# Fitting a minibinder to an archaeal gamma-glutamylcyclotransferase

A site built largely from loops presents a mixed chemical problem. Backbone groups and charged side chains lie beside aromatic and aliphatic patches, and a partner must cover the nonpolar surface without stranding polar groups away from water. The gamma-glutamylcyclotransferase of a Hadesarchaea archaeon offers such a site to a 73-residue helical minibinder.

Target sequence: MTNVFVYGTLMREFRDPRSGEVVTHPRSNVLACYQPAVGRIRGFKLVWPSELNFPFIREDPSGSVRGELYQDVRDETVRRLDEIEGAPSGLFVKKVVEVELEDGRRVDAIVYVGGEELKKMSGWTGESLLP

Starting binder sequence: SPRRVLSREQLEAARKFALRMMRIYWESLDDEQKEEIQELFNEFEKYFAAGDPKKAQEVFKELMKVISSPVLI

Computed backbone of the complex, before any changes:
């Protein structure tokens, strides 16, 4: 059982920083049976290069990223997430982070951070994102 | 800026990245998506070989939309 923090298209409510629209992802069934809690992690920023149809996060000491905490996720679901994110190949890198919940609690969770190839790509067109 | 044109070196890196993404996700894609990827990759190769980085970059963007459709983050 593992806590998981998500910040993009796996969120129930994701605000697309490029359009400003809130998107509900109709096909993100992998976490459908869990109830999320809104949270935030520090030391990262959200990045979305214009060449990609998905965002990622990278380390940024002054940054923070809003997302959703899913608690007590079963190991089989975590293994599926690892494959979806290309973690064995290093496309995303799984890290343990501290999630700050809206009620002030702090909970450790895994998060998928952009790997070295994604980080190199984010410098190409200068597009960085925001919120 | 989003309008910045990639250098030849960056386009070669983009080419390698697309190939890696195809290796990771190929079995997650359906036959129609695989056909679309093959067509887009051939089109990318054409513009890259012709020395048209702007068109190569635009095709790369379309290619990545299909290859990375299984990614949920």
């Amino acid at each position: 059982m593992t806590n998981v923090f998500v910040y993009g298209t796996l969120m129930r409510e994701f605000r697309d920083p490029r359009s400003g629209e809130v998107v509900t992802h109709p096909r993100s069934n992998v976490l459908a049976c869990y109830q999320p809690a809104v949270g935030r992690i520090r030391g990262f920023k959200l990045v979305w290069p214009s060449e990609l149809n998905f965002p990622f996060i990278r380390e940024d000491p002054s940054g923070s990223v809003r997302g959703e905490l899913y608690q007590d996720v079963r190991d089989e679901t975590v293994r599926r997430l690892d494959e979806i994110e290309g973690a064995p190949s290093g496309l995303f890198v799984k890290k343990v982070v501290e999630v700050e919940l809206e009620d002030g609690r702090r909970v450790d969770a895994i998060v998928y951070v952009g790997g070295e190839e994604l980080k190199k790509m984010s410098g190409w067109t200068g597009e960085s994102l925001l919120p | 800026s989003p309008r910045r044109v990639l250098s030849r070196e960056q386009l070669e890196a983009a080419r390698k990245f697309a190939l890696r993404m195809m290796r990771i996700y190929w079995e997650s894609l359906d036959d129609e998506q695989k056909e679309e990827i093959q067509e887009l990759f051939n089109e990318f190769e054409k513009y890259f070989a012709a020395g048209d980085p702007k068109k190569a970059q635009e095709v790369f963007k379309e290619l990545m939309k299909v290859i990375s459709s299984p990614v949920l983050i």

Every structure here is computed, and every verdict on binding is predicted from the modeled interface rather than measured.

The binder meets the target with its first and third helices and its terminal loops. Each mutant is made from, and compared with, the current lead, meaning the best design so far. Mutations are always in the binder.

## The terminal loops and third helix

The first mutant, Leu72→Ala, shortens a side chain in the C-terminal tail that touches target Leu10, His25 and Ile84. The model expects binding to rise, and the mutant becomes the current lead. Alanine keeps Leu10 and His25 but gives up Ile84, while binder Ile24 gains contact with target Leu91. A smaller residue may let the tail settle more comfortably.

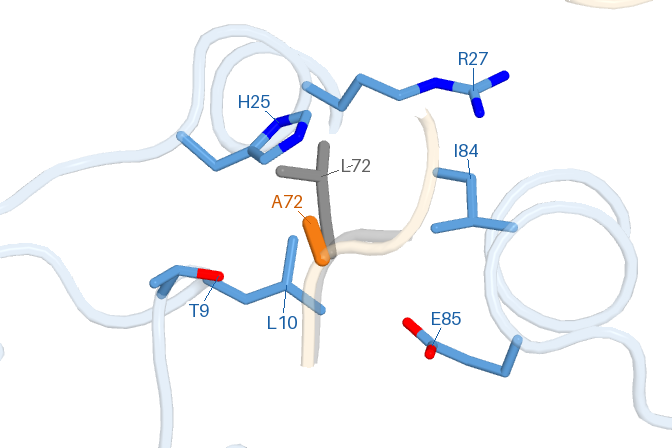
Leu72→Ala near target Leu10, His25 and Ile84, with the old side chain gray, the new one orange and target residues blue. The close-ups each come from a single predicted structure, whose polar contacts are dashed; the text goes by what most predictions agree on, which may be fewer bonds.

In the N-terminal loop, Arg3→His replaces a residue that only grazes target Glu127. The complex is predicted to form about as readily, so the current lead stands. Histidine finds no lasting partner, but there seems little to lose.

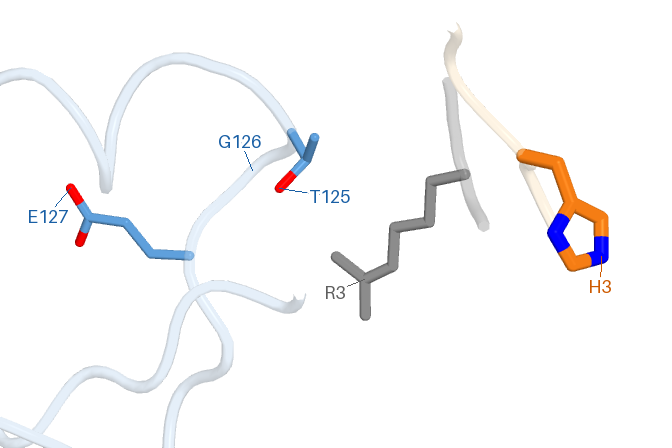
Arg3→His beside target Thr125, Gly126 and Glu127.

Leu6→Asn and Val71→Ile alter both terminal loops. Leu6 rests on target Trp124, while Val71 touches target Phe54 and hydrogen-bonds through its backbone to target His25. Predicted affinity is compromised, and neither mutation is kept. Ile71 preserves valine's contacts, but Asn6 leaves the tryptophan and binder Ile24 loses target Leu91. Removing nonpolar cover from Trp124 is a plausible cause, though the pairing prevents certainty.

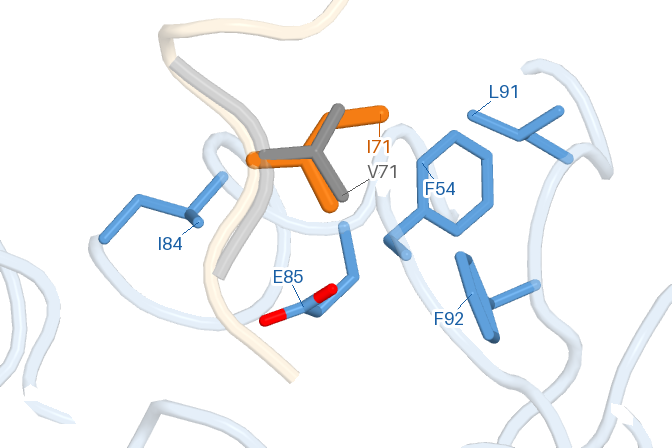
Val71→Ile among target Phe54, Ile84, Leu91 and Phe92.

Lys61→Arg changes a third-helix residue lying against target Ser50 and Glu51. The target is expected to find this an essentially unchanged partner, and lysine stays. Arginine forms a salt bridge with Glu51, whose benefit may be offset by the cost of shedding water.

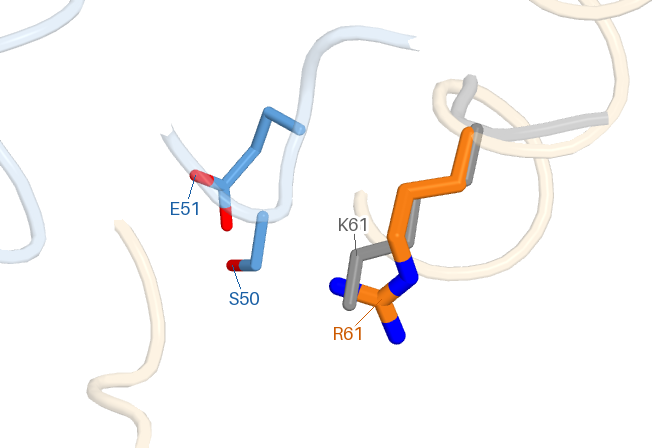
Lys61→Arg beside target Ser50 and Glu51.

## The first helix and neighboring contacts

Arg4→His comes with Tyr25→Lys. Arg4, in the N-terminal loop, brushes target Trp124 and Thr125; Tyr25, in the first helix, hydrogen-bonds to the backbone of target Ile84 and leans on target Leu91. The model expects binding to fall sharply, and the pair is dropped. The mutant cannot be placed reliably on the target, so its contacts are unknown. Tyrosine's larger role makes its loss the likelier cause.

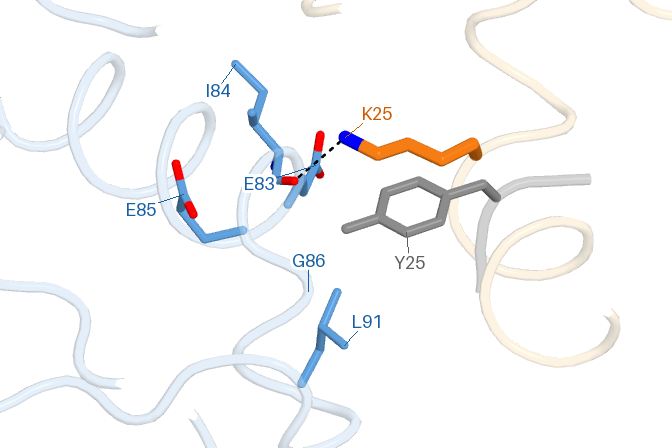
Tyr25→Lys with target Ile84, Gly86 and Leu91.

The next mutant combines Arg20→Lys with Val71→Thr. Arg20, in the first helix, forms a salt bridge with target Glu117 and a hydrogen bond to the backbone of target Ser89; Val71 engages target Phe54 and His25. The complex is predicted to form far less readily, and the current lead stands. Lys20 retains arginine's interactions, whereas Thr71 merely skims target Arg27. Binder Ser69, Ala72 and Ile73 also lose contacts with target His25, Leu10 and Tyr7, respectively, suggesting that a polar residue at 71 unsettles the tail.

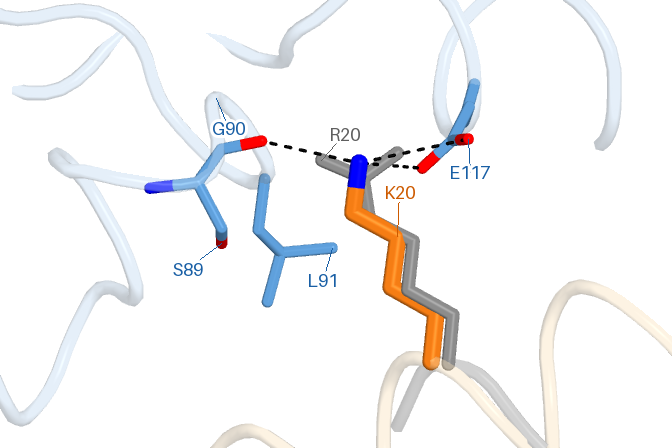
Arg20→Lys near target Ser89, Leu91 and Glu117.

Leu6→Arg is joined by Ile24→Met and Ser28→Glu in the first helix. Leu6 covers target Trp124, Ile24 meets target Ser89 and Leu91, and Ser28 scarcely reaches target Arg27. Modeled affinity is compromised, and none is retained. Yet Arg6 lies along target Trp124 and Thr125 and hydrogen-bonds to their backbones, Met24 keeps isoleucine's partners, and Glu28 forms a salt bridge with Arg27. The contacts do not explain the loss.

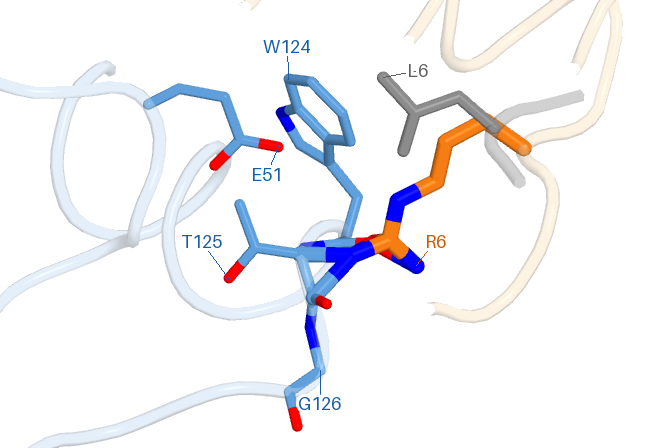
Leu6→Arg near target Glu51, Trp124 and Thr125.

## The faces of the first and third helices

Ser69→Gly removes the side chain from a residue at the end of the third helix whose backbone hydrogen-bonds to target His25. The target is predicted to find this a looser partner, so serine stays. The hydrogen bond survives; glycine's flexibility may instead make this junction costlier to order.

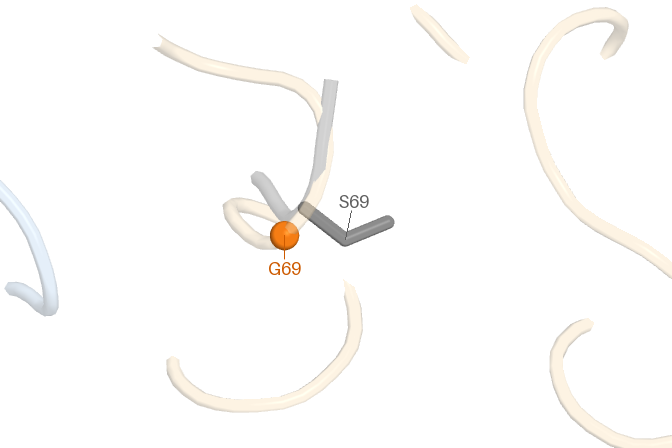
Ser69→Gly, with no target residue near enough to be drawn.

Ala13→Asp, Phe17→Leu and Lys61→Ile span both helices. In the first, Ala13 touches target Trp124, and Phe17 spreads across target Leu91, Glu117, Leu118 and Met121; in the third, Lys61 meets target Ser50 and Glu51. The model expects binding to rise, and all three enter the current lead. Asp13 forms a salt bridge with target Lys120, Leu17 sits against Leu118 and Met121, Ile61 keeps Glu51, and binder Ile24 gains target Gly86. Charge pairing and a more compact hydrophobic fit may both help, but no mutation can be credited alone.

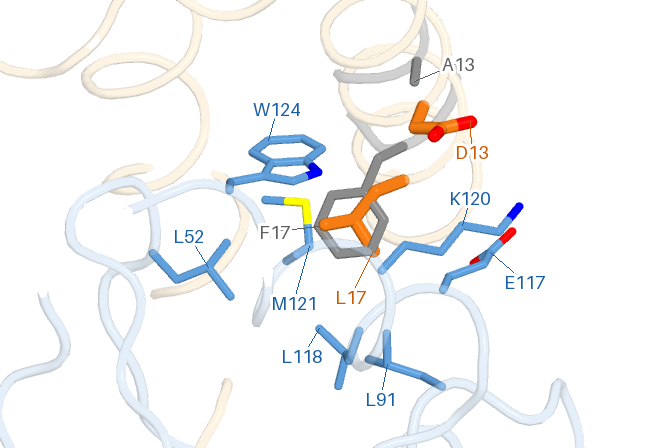
Phe17→Leu and Ala13→Asp with target Leu118, Lys120, Met121 and Trp124.

Gln57→Glu and Phe60→Tyr, in the third helix, accompany Ile73→Leu at the C-terminus. Gln57 hydrogen-bonds to target Glu51, and Phe60 touches target Glu51 and Met121. Ile73 nestles among target Tyr7, Pro55, Glu85 and Phe92, pairing its backbone with target Gly8 and Thr9. The complex is predicted to form far less readily, and the mutant is set aside.

Glu57 disengages, perhaps repelled by Glu51; Tyr60 loses Met121; and Leu73 loses Tyr7, Gly8 and Pro55. Binder Ser68 gains a hydrogen bond to target Asn53, but other contacts disappear, including the salt bridge from binder Asp13. Both charge and shape could be responsible.

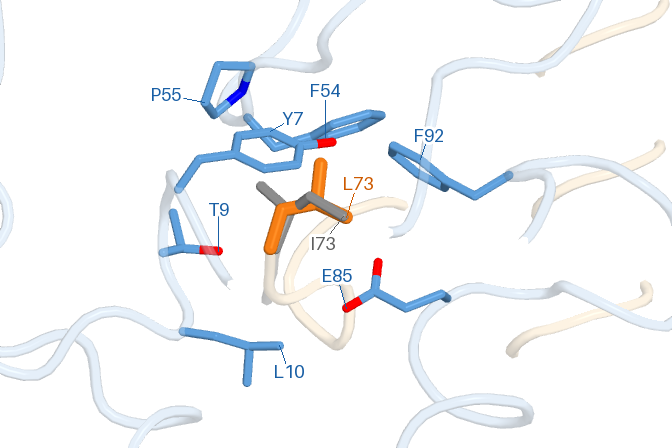
Ile73→Leu among target Tyr7, Pro55, Glu85 and Phe92.

## From the N-terminal loop along the first helix

Arg3→His returns in a setting where the arginine hydrogen-bonds to target Ser50. Predicted affinity is essentially unaltered, and arginine stays. Histidine again makes no persistent contact, so that peripheral bond seems to be worth little.

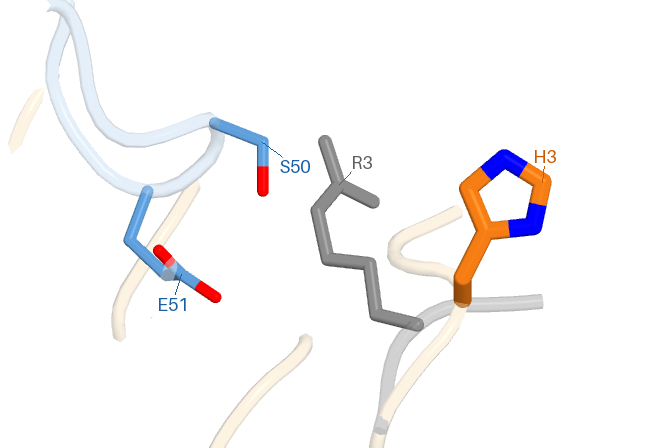
Arg3→His beside target Ser50 and Glu51.

Leu17→Ala trims the side chain that meets target Leu118 and Met121. The target is expected to find this a much looser partner, and leucine is kept. Alanine only grazes target Glu117 and Met121, and new contacts from binder Lys65 and Ser68 to target Asn53 do not compensate. A methyl group is probably too small to cover this hydrophobic patch.

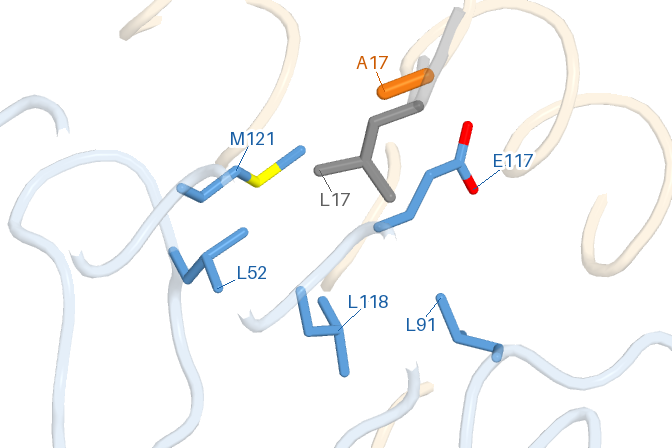
Leu17→Ala facing target Leu91, Glu117, Leu118 and Met121.

Arg20→Lys is now paired with Ser28→Asp. Arg20 engages target Ser89 and Glu117, while Ser28 has only glancing contact with target Arg27. The model expects binding to rise, and both mutations join the current lead. Lys20 preserves the hydrogen bond and salt bridge and also rests against Ser89, while Asp28 forms a salt bridge with Arg27. The new charge pair is a plausible, though unisolated, source of the gain. Lysine's acceptability here also points to Val71→Thr as the earlier liability.

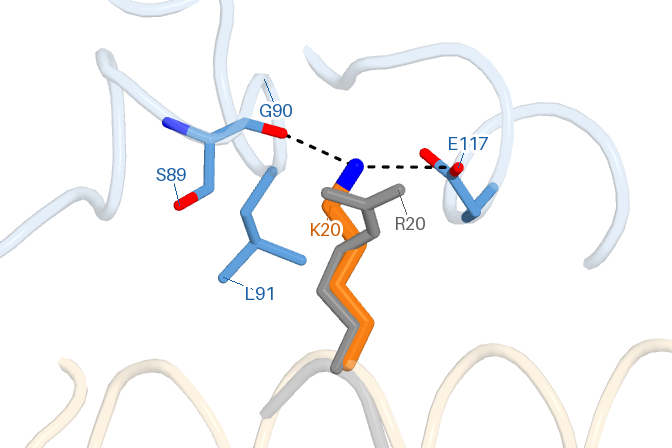
Arg20→Lys with target Ser89, Gly90 and Glu117.

Leu17→Val, Lys20→Arg and Val71→Phe arrive together. On the target, Leu17 meets Leu118 and Met121, Lys20 holds Ser89 and Glu117, and Val71 engages Phe54 and His25. The complex is predicted to form far less readily, so the current lead stands. Val17 trades Leu118 for Glu117, and Arg20 lacks the salt bridge. Phe71 extends to target Glu85 and Phe92, but binder Ile24 and Tyr25 lose target Ser89 and Leu91, respectively. Valine may be too short, or the aromatic ring may push the first helix aside.

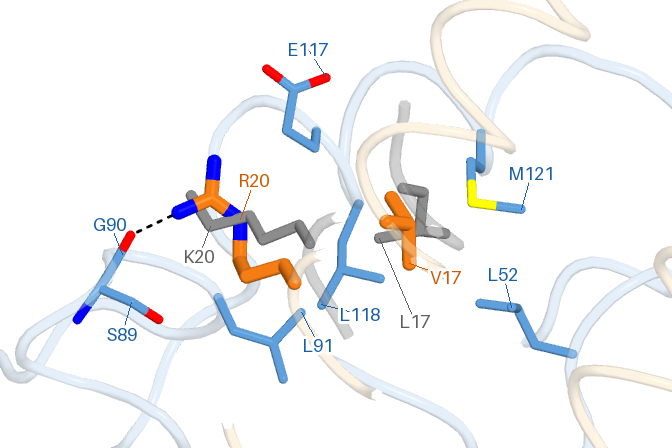
Lys20→Arg and Leu17→Val near target Ser89, Glu117, Leu118 and Met121.

Gln10→Lys, Leu17→Ala and Asp28→Trp all lie in the first helix, where the old residues meet target Trp124, the Leu118 and Met121 patch, and Arg27, respectively. Computed affinity is severely compromised, and none is kept. Lys10 still touches Trp124, and Trp28 lies across target Arg27, Arg80, Glu83 and Ile84, but Ala17 hardly reaches the target and the salt bridges from binder positions 13 and 28 are gone. Leu17→Ala alone gives a large predicted loss, so the other mutations are hard to judge.

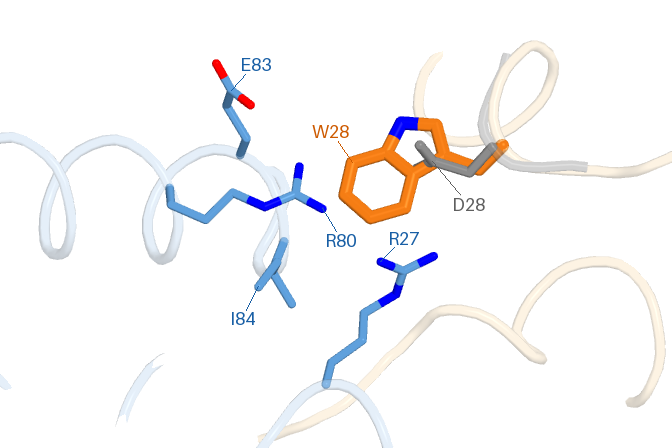
Asp28→Trp against target Arg27, Arg80, Glu83 and Ile84.

## The ends of the binder chain

Ala72→Leu restores the starting residue where alanine touches target Leu10 and His25. The target is predicted to find this a looser partner, and alanine stays. Leucine regains target Ile84, but the backbones of binder Ser69 and Val71 lose their hydrogen bonds to His25, and binder Asp28 loses its salt bridge. The extra bulk appears to cost more among its neighbors than it earns directly.

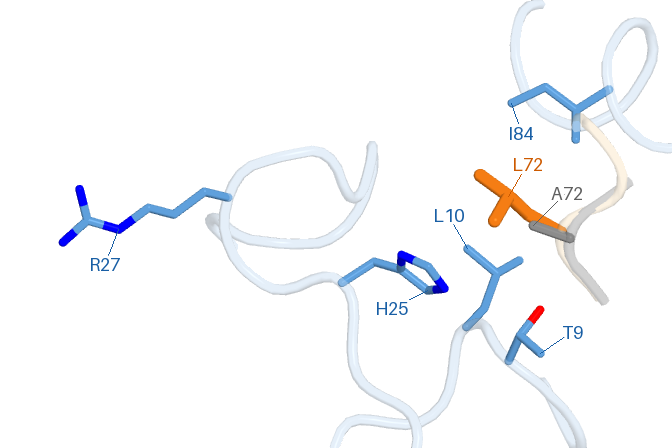
Ala72→Leu near target Leu10, His25, Arg27 and Ile84.

Met21→Phe accompanies Ile73→Leu. Met21, in the first helix, touches target Phe54 and Leu91, and Ile73 sits among target Tyr7, Pro55, Glu85 and Phe92. The model expects binding to fall steeply, and the pair is dropped. Phe21 keeps methionine's partners, while Leu73 exchanges Pro55 for Phe54 and shifts its backbone bonding from target Gly8 and Thr9 to Tyr7 and Gly8. The pocket may prefer isoleucine's branching, although Ile73→Leu is never tested alone.

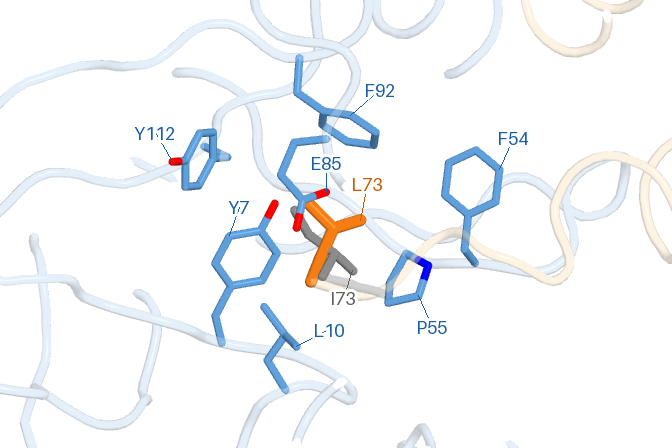
Ile73→Leu surrounded by target Tyr7, Phe54, Pro55, Glu85 and Phe92.

Arg4→Glu reverses the charge of a loop residue that now rests on target Thr125. The complex is predicted to form about as readily, and arginine remains. Glutamate keeps that contact and adds a hydrogen bond to Thr125 through its own backbone, suggesting that charge matters little here.

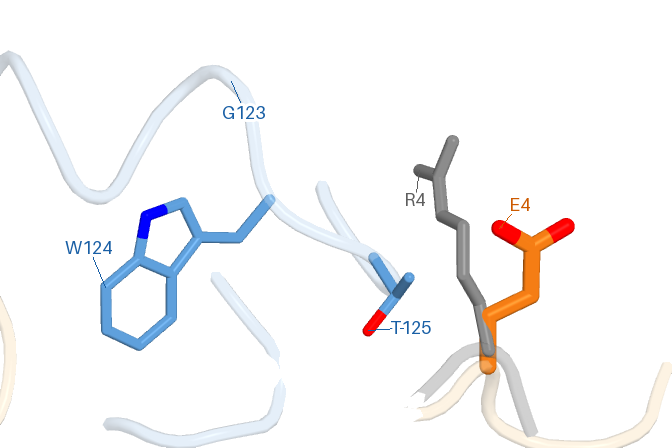
Arg4→Glu beside target Gly123, Trp124 and Thr125.

## The interface as a whole

The best design carries Ala13→Asp, Phe17→Leu, Arg20→Lys, Ser28→Asp, Lys61→Ile and Leu72→Ala. It is predicted to bind far better than the starting design, and its interface is modeled with confidence.

Final binder sequence: SPRRVLSREQLEDARKLALKMMRIYWEDLDDEQKEEIQELFNEFEKYFAAGDPKKAQEVFIELMKVISSPVAI

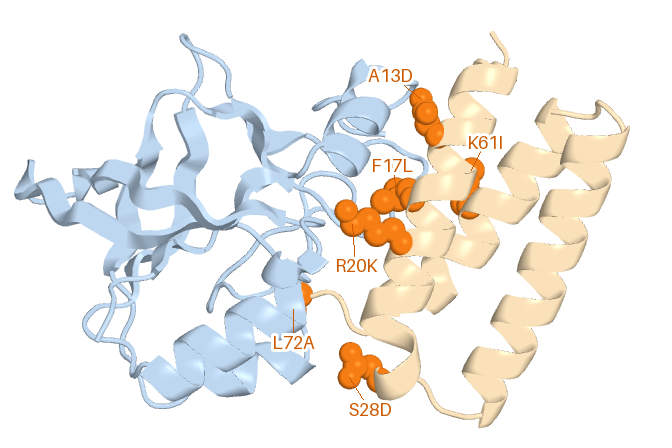
The final complex, with the target pale blue, the binder pale orange and side chains that differ from the start as orange spheres.

The predictions favor a closely fitted nonpolar tail: valine at 71 against target Phe54, a small alanine at 72, and isoleucine at 73 among target Tyr7, Pro55 and Phe92. The tail's backbone supplies hydrogen bonds to target Gly8, Thr9 and His25.

Along the first helix, they favor a substantial hydrophobic residue such as leucine at 17, facing target Leu118 and Met121. The favored designs also keep binder Met21, Ile24 and Tyr25 around target Leu91, and binder Leu6 on target Trp124. Complementary charges flank this surface, with binder Asp13, Lys20 and Asp28 facing target Lys120, Glu117 and Arg27, although their separate contributions are unresolved. Binder positions 3, 4 and 61 appear tolerant of the substitutions tried.

The predictions argue most directly against alanine at 17, leucine at 72 and glycine at 69. Combined mutants also cast suspicion on polar residues at 6 or 71, valine at 17, lysine at 25, glutamate at 57, phenylalanine at 71 and leucine at 73. Added contacts alone do not ensure tighter predicted binding, particularly when they displace those already in place.